Stepwise substitutions in a minibinder against pyridoxamine 5'-phosphate oxidase

The target was pyridoxamine 5'-phosphate oxidase from Saccharopolyspora.

Target sequence: MDVAMSAAEREAFLAEPWIGVLAVHDSRGDRAPLQTPVWYDYQPGGDVAVITGQANLKTRFIRESGRFTLCAQDPASPPRYVSVEGPVVAIDEHVDSGVREAMARRYLEPADVEKYLESTRGMAVDYIVIRMRPEHWSATDYGKLG

Starting binder sequence: DPKDEIFKFAKELIKALKEAQKQGEEKSKEIIDYYLKKAFEYAKKNGISRSFVFLIFFDIIDYVY

In silico complex, binder last:
Amino acid sequence: MDVAMSAAEREAFLAEPWIGVLAVHDSRGDRAPLQTPVWYDYQPGGDVAVITGQANLKTRFIRESGRFTLCAQDPASPPRYVSVEGPVVAIDEHVDSGVREAMARRYLEPADVEKYLESTRGMAVDYIVIRMRPEHWSATDYGKLG
Amino acid sequence: DPKDEIFKFAKELIKALKEAQKQGEEKSKEIIDYYLKKAFEYAKKNGISRSFVFLIFFDIIDYVY
Repeated sequence: MDVAMSAAEREAFLAEPWIGVLAVHDSRGDRAPLQTPVWYDYQPGGDVAVITGQANLKTRFIRESGRFTLCAQDPASPPRYVSVEGPVVAIDEHVDSGVREAMARRYLEPADVEKYLESTRGMAVDYIVIRMRPEHWSATDYGKLG
Repeated sequence: DPKDEIFKFAKELIKALKEAQKQGEEKSKEIIDYYLKKAFEYAKKNGISRSFVFLIFFDIIDYVY
């Protein structure tokens, strides 16, 4: 009895707007990986995109290591999760307004999107987009046990 | 719309963070904590979910951390 998700199942799962946990090697030495929750964008067959601050620790460590892991979970009973890791393939030093809008529409109800974008516009100029190519997956659906 | 105040707090948070940076002050975490507390208190009083508040402030916090 195999709880592993198929390729199609794990991609469909990751395409849903879970809060992801990003994990990256901590270059400061003798430390566990840095982990932070993130919004992310993903469509099946594509790359994982994260919009984040250009000067924070996760960005520094991502630049230094060139790869990260993203884990997303549905904690319902029975639980499901997807963990995926791979190389960074792009860092855009400026966030296109369309990218920021698409991310907001993914996580926010339509009625809230414009107000969110307006309220946060003052910080958007300091954001970057980091894109990772999915390379290694670990994806489990415990609902397959029953 | 009761949610308007949460967006107002988010905008005020960003302004406060920018002003602290302009003055060379390292107070980002204190400023974030102040506005998160205000937003959570307002949300509780007005039937706005904690999840909504976290979602709106999440990206701002992620920028700093």

All structures and binding outcomes here were computed predictions, with no experiment behind them.

The first step changed Ile60 to Gln and Val64 to Leu in the binder's third helix. Ile60 had rested against the target's Thr120 and Met123, while Val64 had only grazed its Asn56. The variant was predicted to bind much more loosely than the starting design, which remained the template, the best design so far. Gln60 kept Thr120 but lost Met123, and Leu64 gained nothing. A polar amide probably suited the methionine poorly, although the paired substitutions could not be judged separately.

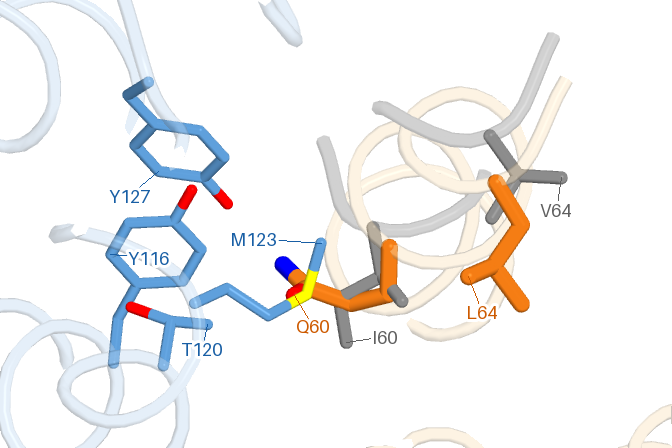
Ile60 to Gln and Val64 to Leu near target Tyr116, Thr120, Met123 and Tyr127, with old side chains gray, new ones orange and target residues blue. These views use one predicted model apiece and draw its polar contacts as dashes; the text goes by what most predictions agree on, which may be fewer bonds.

Next, Phe7 was changed to Tyr and Ile60 to Leu. Phe7, in the binder's first helix, had lain along a target helix at Asp112, Lys115, Tyr116 and Ser119. Compared with the template, the pair produced far looser predicted binding. Tyr7 lost Asp112, while Leu60 kept both of isoleucine's partners. Binder Ile14 also left the target's Thr120 and Gly122, suggesting that the added hydroxyl or the altered branching had shifted the first helix.

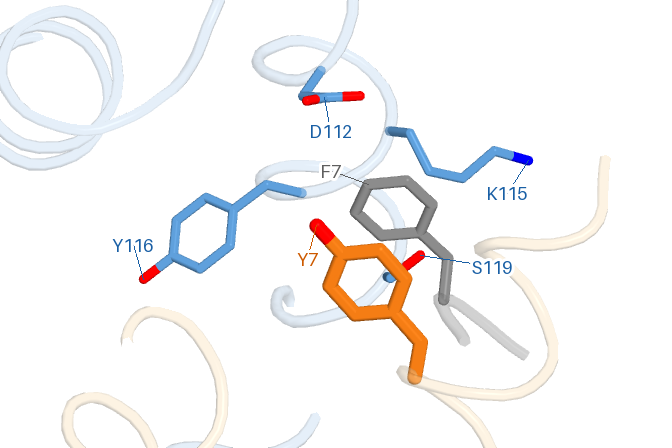
Phe7 to Tyr, with target Asp112, Lys115, Tyr116 and Ser119.

Step three changed Asp59 to Glu in the third helix, where the aspartate had hydrogen-bonded to the target's Tyr116 and Tyr127. The variant showed better predicted binding and became the template. Glu59 lay against the target's Trp39, and its backbone bonded to Tyr127. The extra methylene probably let it reach the tryptophan ring without giving up its charge.

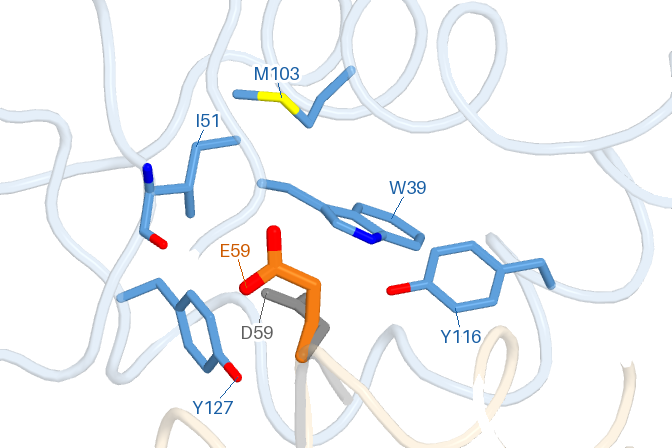
Asp59 to Glu, with target Trp39, Tyr116 and Tyr127.

Binder Ile61 and Tyr63 were then both changed to Ser. Ile61 had made no lasting target contact, whereas Tyr63 had covered the target's Gly53, Met123, Asp126 and Tyr127. With both serines, the binder was expected to bind much less avidly. Ser61 stayed clear of the target, Ser63 only brushed it, and binder Asp62 lost its hydrogen bond to target Thr52. Removing two large side chains may have unsettled the helix as well as shrinking the interface.

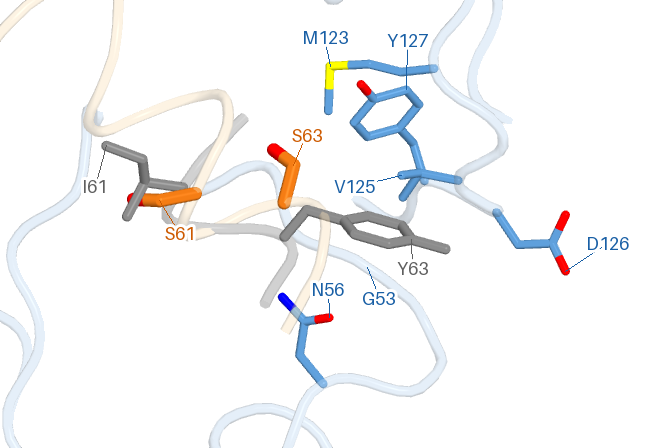
Tyr63 to Ser and Ile61 to Ser, with target Gly53, Met123, Asp126 and Tyr127.

Step five changed Asp62 to Asn. This third-helix aspartate had hydrogen-bonded to the target's Thr52 and Asn56 and formed a salt bridge with its Lys58. The variant was predicted to bind about as well as the template and was not kept. Asn62 bonded to the backbone of target Pro37, and through its own backbone to Thr52, Asn56 and Lys58. An amide can donate hydrogen bonds as well as accept them, which perhaps offset the lost charge pair.

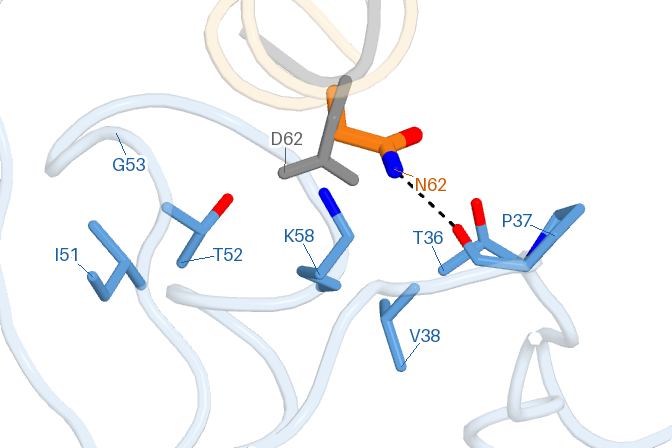
Asp62 to Asn, with target Pro37, Thr52 and Lys58.

Lys18 to Asn, in the first helix, was then combined with Tyr63 to Ser. Lys18 had bonded to the backbone of target Gly122 and paired with Asp126, which Tyr63 also touched. These substitutions produced roughly equivalent predicted binding, and the template stood. Asn18 kept the Gly122 bond, and Ser63 again made only slight contact. Binder Glu59 left Trp39 for the target's Arg100 and Tyr116, possibly compensating. Tyr63 thus seemed dispensable, which cast suspicion on Ser61 in step four.

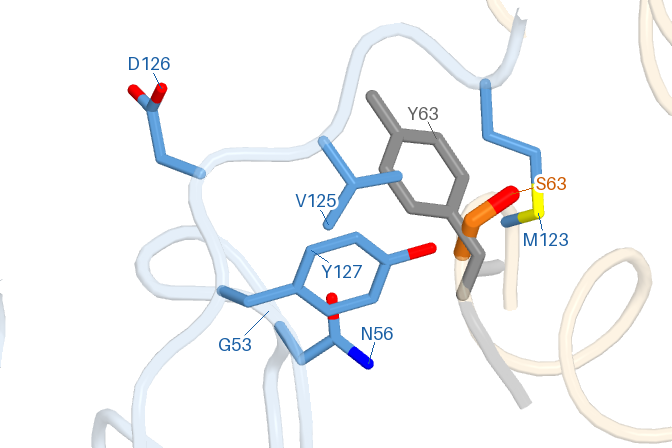
Tyr63 to Ser, with target Gly53, Met123, Asp126 and Tyr127.

Step seven joined Asp62 to Asn with Tyr63 to Ser, replacing both the acid paired with target Lys58 and the ring beside target Tyr127. The variant showed better predicted binding and became the template. Asn62 again bonded to the target's Pro37 backbone, while Ser63 sat against Tyr127 and bonded through its backbone to Asn56. Since Asn62 alone had been neutral, the smaller neighbor may have let it seat better.

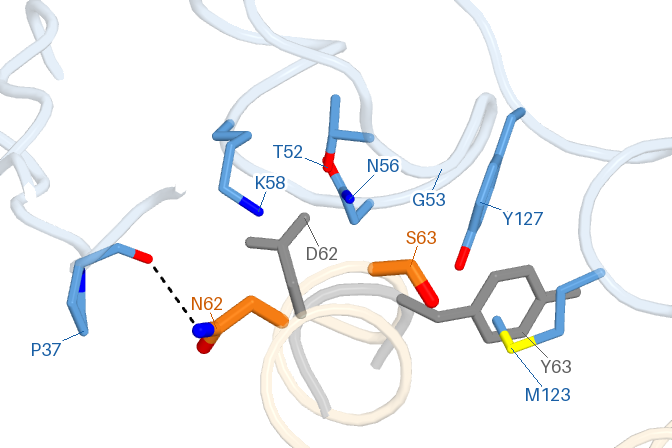
Asp62 to Asn and Tyr63 to Ser, with target Pro37, Asn56, Lys58 and Tyr127.

Next came Phe52 to Lys and Tyr65 to Ile. Phe52, in the third helix, had leaned on target Asp112, and the backbone of the terminal Tyr65 had bonded to target Lys58. With this pair, the binder was expected to bind far less avidly. Lys52 formed a salt bridge with target Glu109, but Ile65 only skimmed the surface, and binder Ile56 lost the target's Leu108 and Tyr116. An exposed charge pair was probably poor compensation for that nonpolar packing.

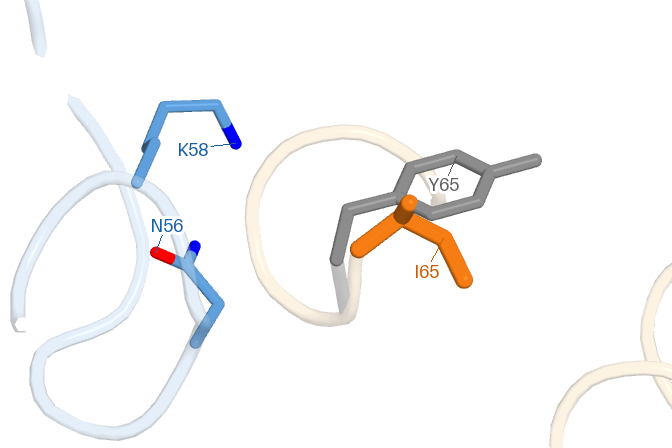
Tyr65 to Ile, with target Asn56 and Lys58.

Step nine changed only Lys18 to Asn, at the binder position that bonded to the target's Gly122 backbone. The variant was predicted to bind more loosely and was dropped. Asn18 bonded to the backbones of both Gly122 and Ala124, yet binder Ile14 lost Gly122, and binder Phe58 lost the target's Val38 and Trp39. Given step six, the cost probably came from a shifted fit in this template and not from asparagine as such.

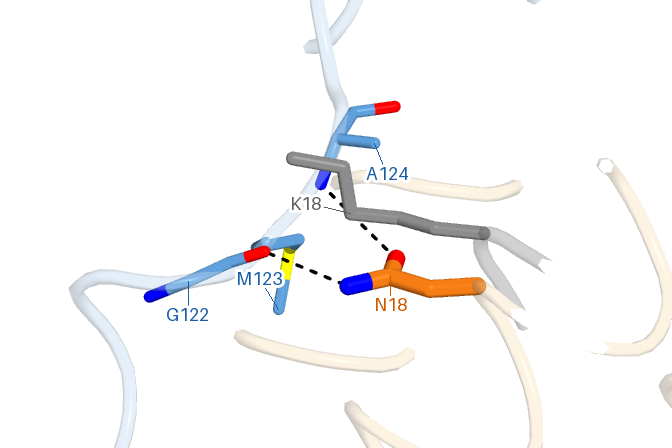
Lys18 to Asn, with target Gly122, Met123 and Ala124.

Binder Ser63 was then changed to Lys and Val64 to Asn. Ser63 had touched the target's Asn56 and Tyr127, and Val64 had just reached Asn56. Relative to the template, the pair produced much looser predicted binding. Lys63 reached target Ile51 and Gly53, and Asn64 bonded to Tyr127, but binder Phe7 and Ile14 both lost contacts. The gains at the end of the third helix may have pulled the first out of place.

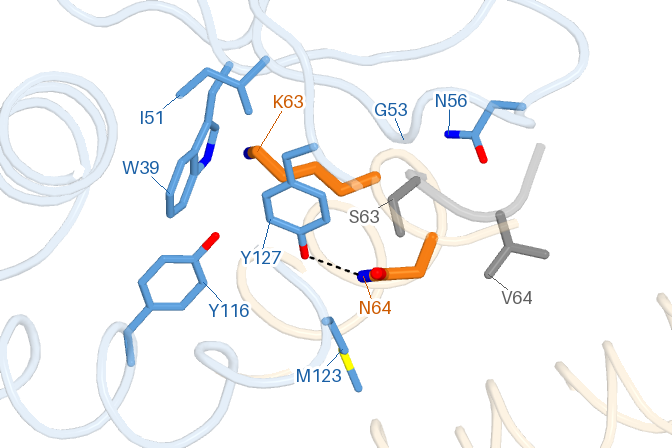
Ser63 to Lys and Val64 to Asn, with target Ile51, Gly53, Asn56 and Tyr127.

Step eleven changed Asp4 to Tyr and Gln21 to Asn in the first helix. Asp4 had formed a salt bridge with target Lys115, and Gln21 had lightly touched target Asp126. The variant showed far poorer predicted binding. Neither new residue held a steady target contact. Losing the acid opposite Lys115 was the likelier cause, though it was not tested alone.

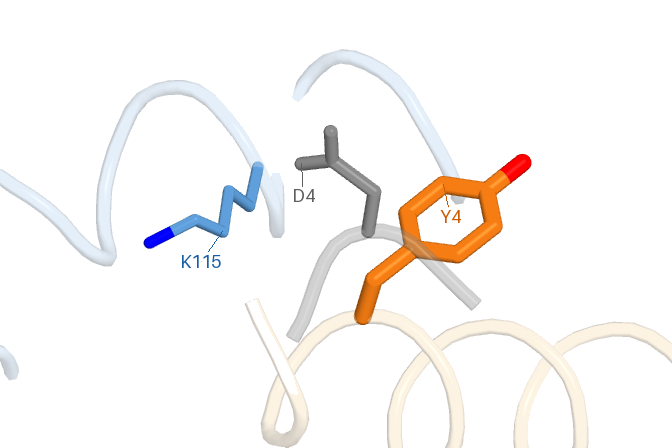
Asp4 to Tyr, with target Lys115.

In the same helix, Lys11 was changed to Leu and Lys18 to Arg. These lysines had met the target's Ser119 and Gly122, respectively. With both replaced, the binder was expected to bind much less avidly. Leu11 still touched Ser119, but Arg18 lost the Gly122 bond, and binder Phe7 and Ile14 gave up contacts. Either the branched leucine or the bulky guanidinium may have kept this helix from lying close.

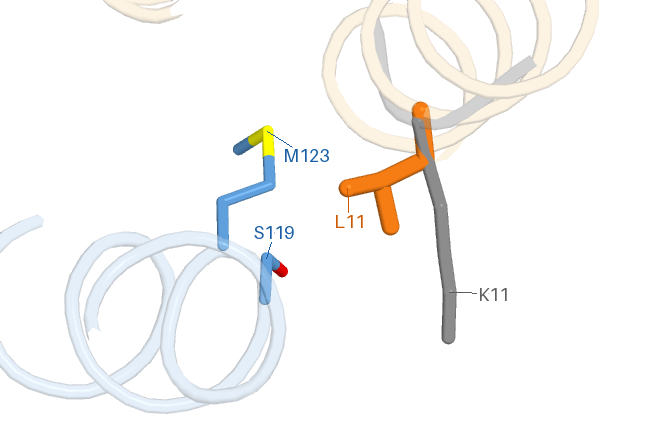
Lys11 to Leu, with target Ser119 and Met123 and the old binder laid onto the new pose.

Step thirteen changed Phe58 to Thr and Tyr65 to Leu. Phe58, in the third helix, had covered the target's Ile19, Pro37, Val38 and Trp39, while Tyr65 had bonded through its backbone to target Lys58. The variant was predicted to bind more tightly and became the template. Thr58 kept Pro37 and Val38, and Leu65 made only glancing contact. Binder Phe54 now reached Ile19 and Pro37, and binder Leu55 reached Ile19. Removing the ring plausibly let these neighbors settle in, although Leu65 may also have contributed.

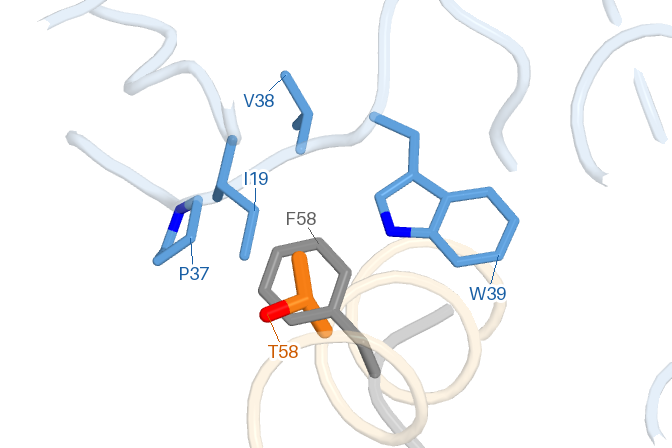
Phe58 to Thr, with target Ile19, Pro37, Val38 and Trp39.

Leu55 to Glu was next combined with Ser63 to Arg. Binder Leu55 had nestled among the target's Ile19, Trp39, Tyr107 and Leu108, and Ser63 had touched its Asn56 and Met123. Against the template, these substitutions produced far looser predicted binding. Glu55 made only faint contact, while Arg63 bonded to target Tyr127 but approached the like-charged Arg100. Both an acid in a hydrophobic patch and charge repulsion were plausible causes.

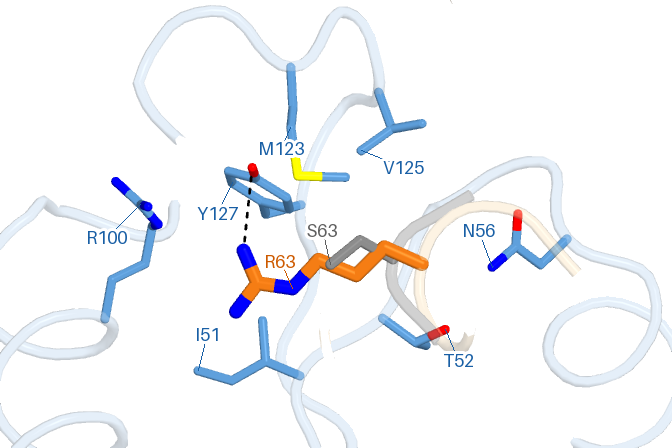
Ser63 to Arg, with target Ile51, Arg100, Met123 and Tyr127.

Step fifteen changed Ile14 to Val and Gln21 to Lys in the first helix. Ile14 had rested on the target's Thr120, Gly122 and Met123, and Gln21 had grazed its Ala124. The variant showed essentially unchanged predicted binding and was not adopted. Val14 kept the same partners, and Lys21 bonded to the Ala124 backbone. A smaller branched hydrophobe apparently sufficed against this loop.

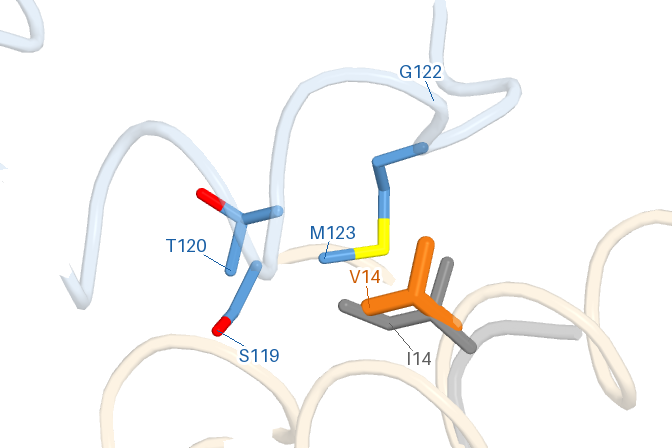
Ile14 to Val, with target Thr120, Gly122 and Met123.

Binder Lys11 was then changed to Ala and Lys18 to Asn. Lys11 had lain against target Ser119, while Lys18 by now scarcely reached Gly122. With this pair, the binder was expected to bind much as before, and the template stayed. Ala11 still touched Ser119, and Asn18 bonded to the target's Gly122 and Ala124 backbones, though binder Ile14 lost Gly122. Neither lysine's charge seemed essential in this template.

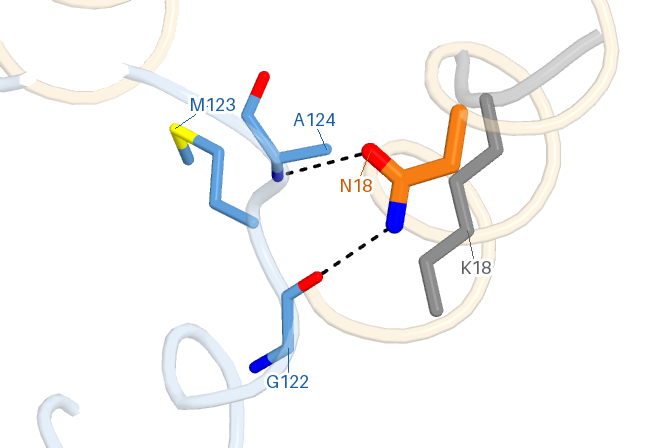
Lys18 to Asn, with target Gly122, Met123 and Ala124.

Step seventeen changed binder Glu59 to Ile. The glutamate had lain against target Trp39 and hydrogen-bonded to its backbone. The variant was predicted to bind much more loosely. Ile59 touched Trp39 and Tyr116 but lost the hydrogen bond, and binder Asn62 lost its bond to target Thr52. The site apparently needed a polar tip as well as the reach that aspartate had lacked.

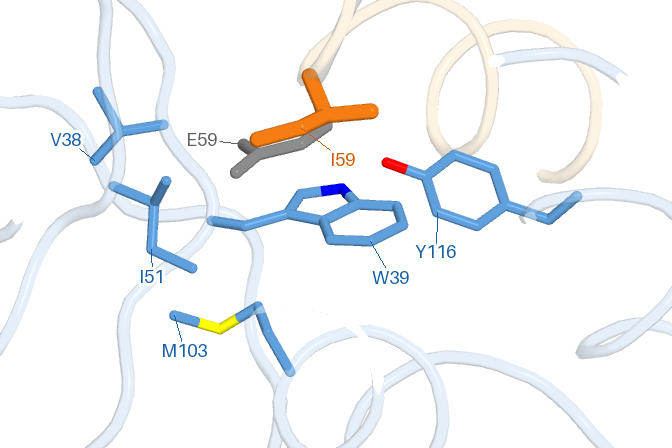
Glu59 to Ile, with target Val38, Trp39 and Tyr116.

The best design was therefore the template from step thirteen, carrying Phe58 to Thr, Asp59 to Glu, Asp62 to Asn, Tyr63 to Ser and Tyr65 to Leu. Its interface was modelled with confidence, and its predicted binding was far better than that of the starting design.

Final binder sequence: DPKDEIFKFAKELIKALKEAQKQGEEKSKEIIDYYLKKAFEYAKKNGISRSFVFLIFTEIINSVL

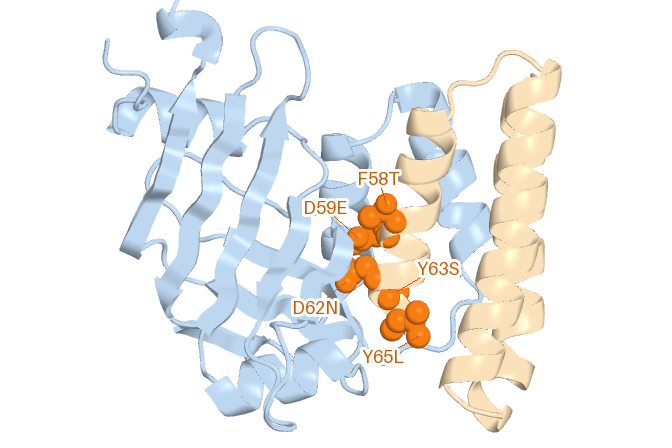
The final complex, with the target pale blue, the binder pale orange and the side chains that differ from the start as orange spheres.

Overall, the predictions favored a third helix with hydrophobic Phe54, Leu55 and Ile56 against the target's Ile19, Trp39 and Leu108 region, Ile60 against its Met123, and a small Thr58 over its Pro37 and Val38. The best-isolated preference was for Glu59, long and polar, beside target Trp39. Asn62, bonding around target Thr52 and Lys58, was favored together with a small Ser63. In the first helix, the predictions favored keeping Phe7 along the target's Asp112 to Tyr116, Ile or Val at 14 against its Gly122 loop, Asp1 and Asp4 opposite its Lys115, and Lys3 opposite its Asp112.

The predictions argued against isoleucine at binder position 59 and, less certainly because the substitutions came in pairs, against charges at 52 or 55, long basic residues at 63, and replacing Asp4, Phe7, Ile60 or Ile61. New local contacts were generally a poor trade when packing was lost elsewhere along the two helices.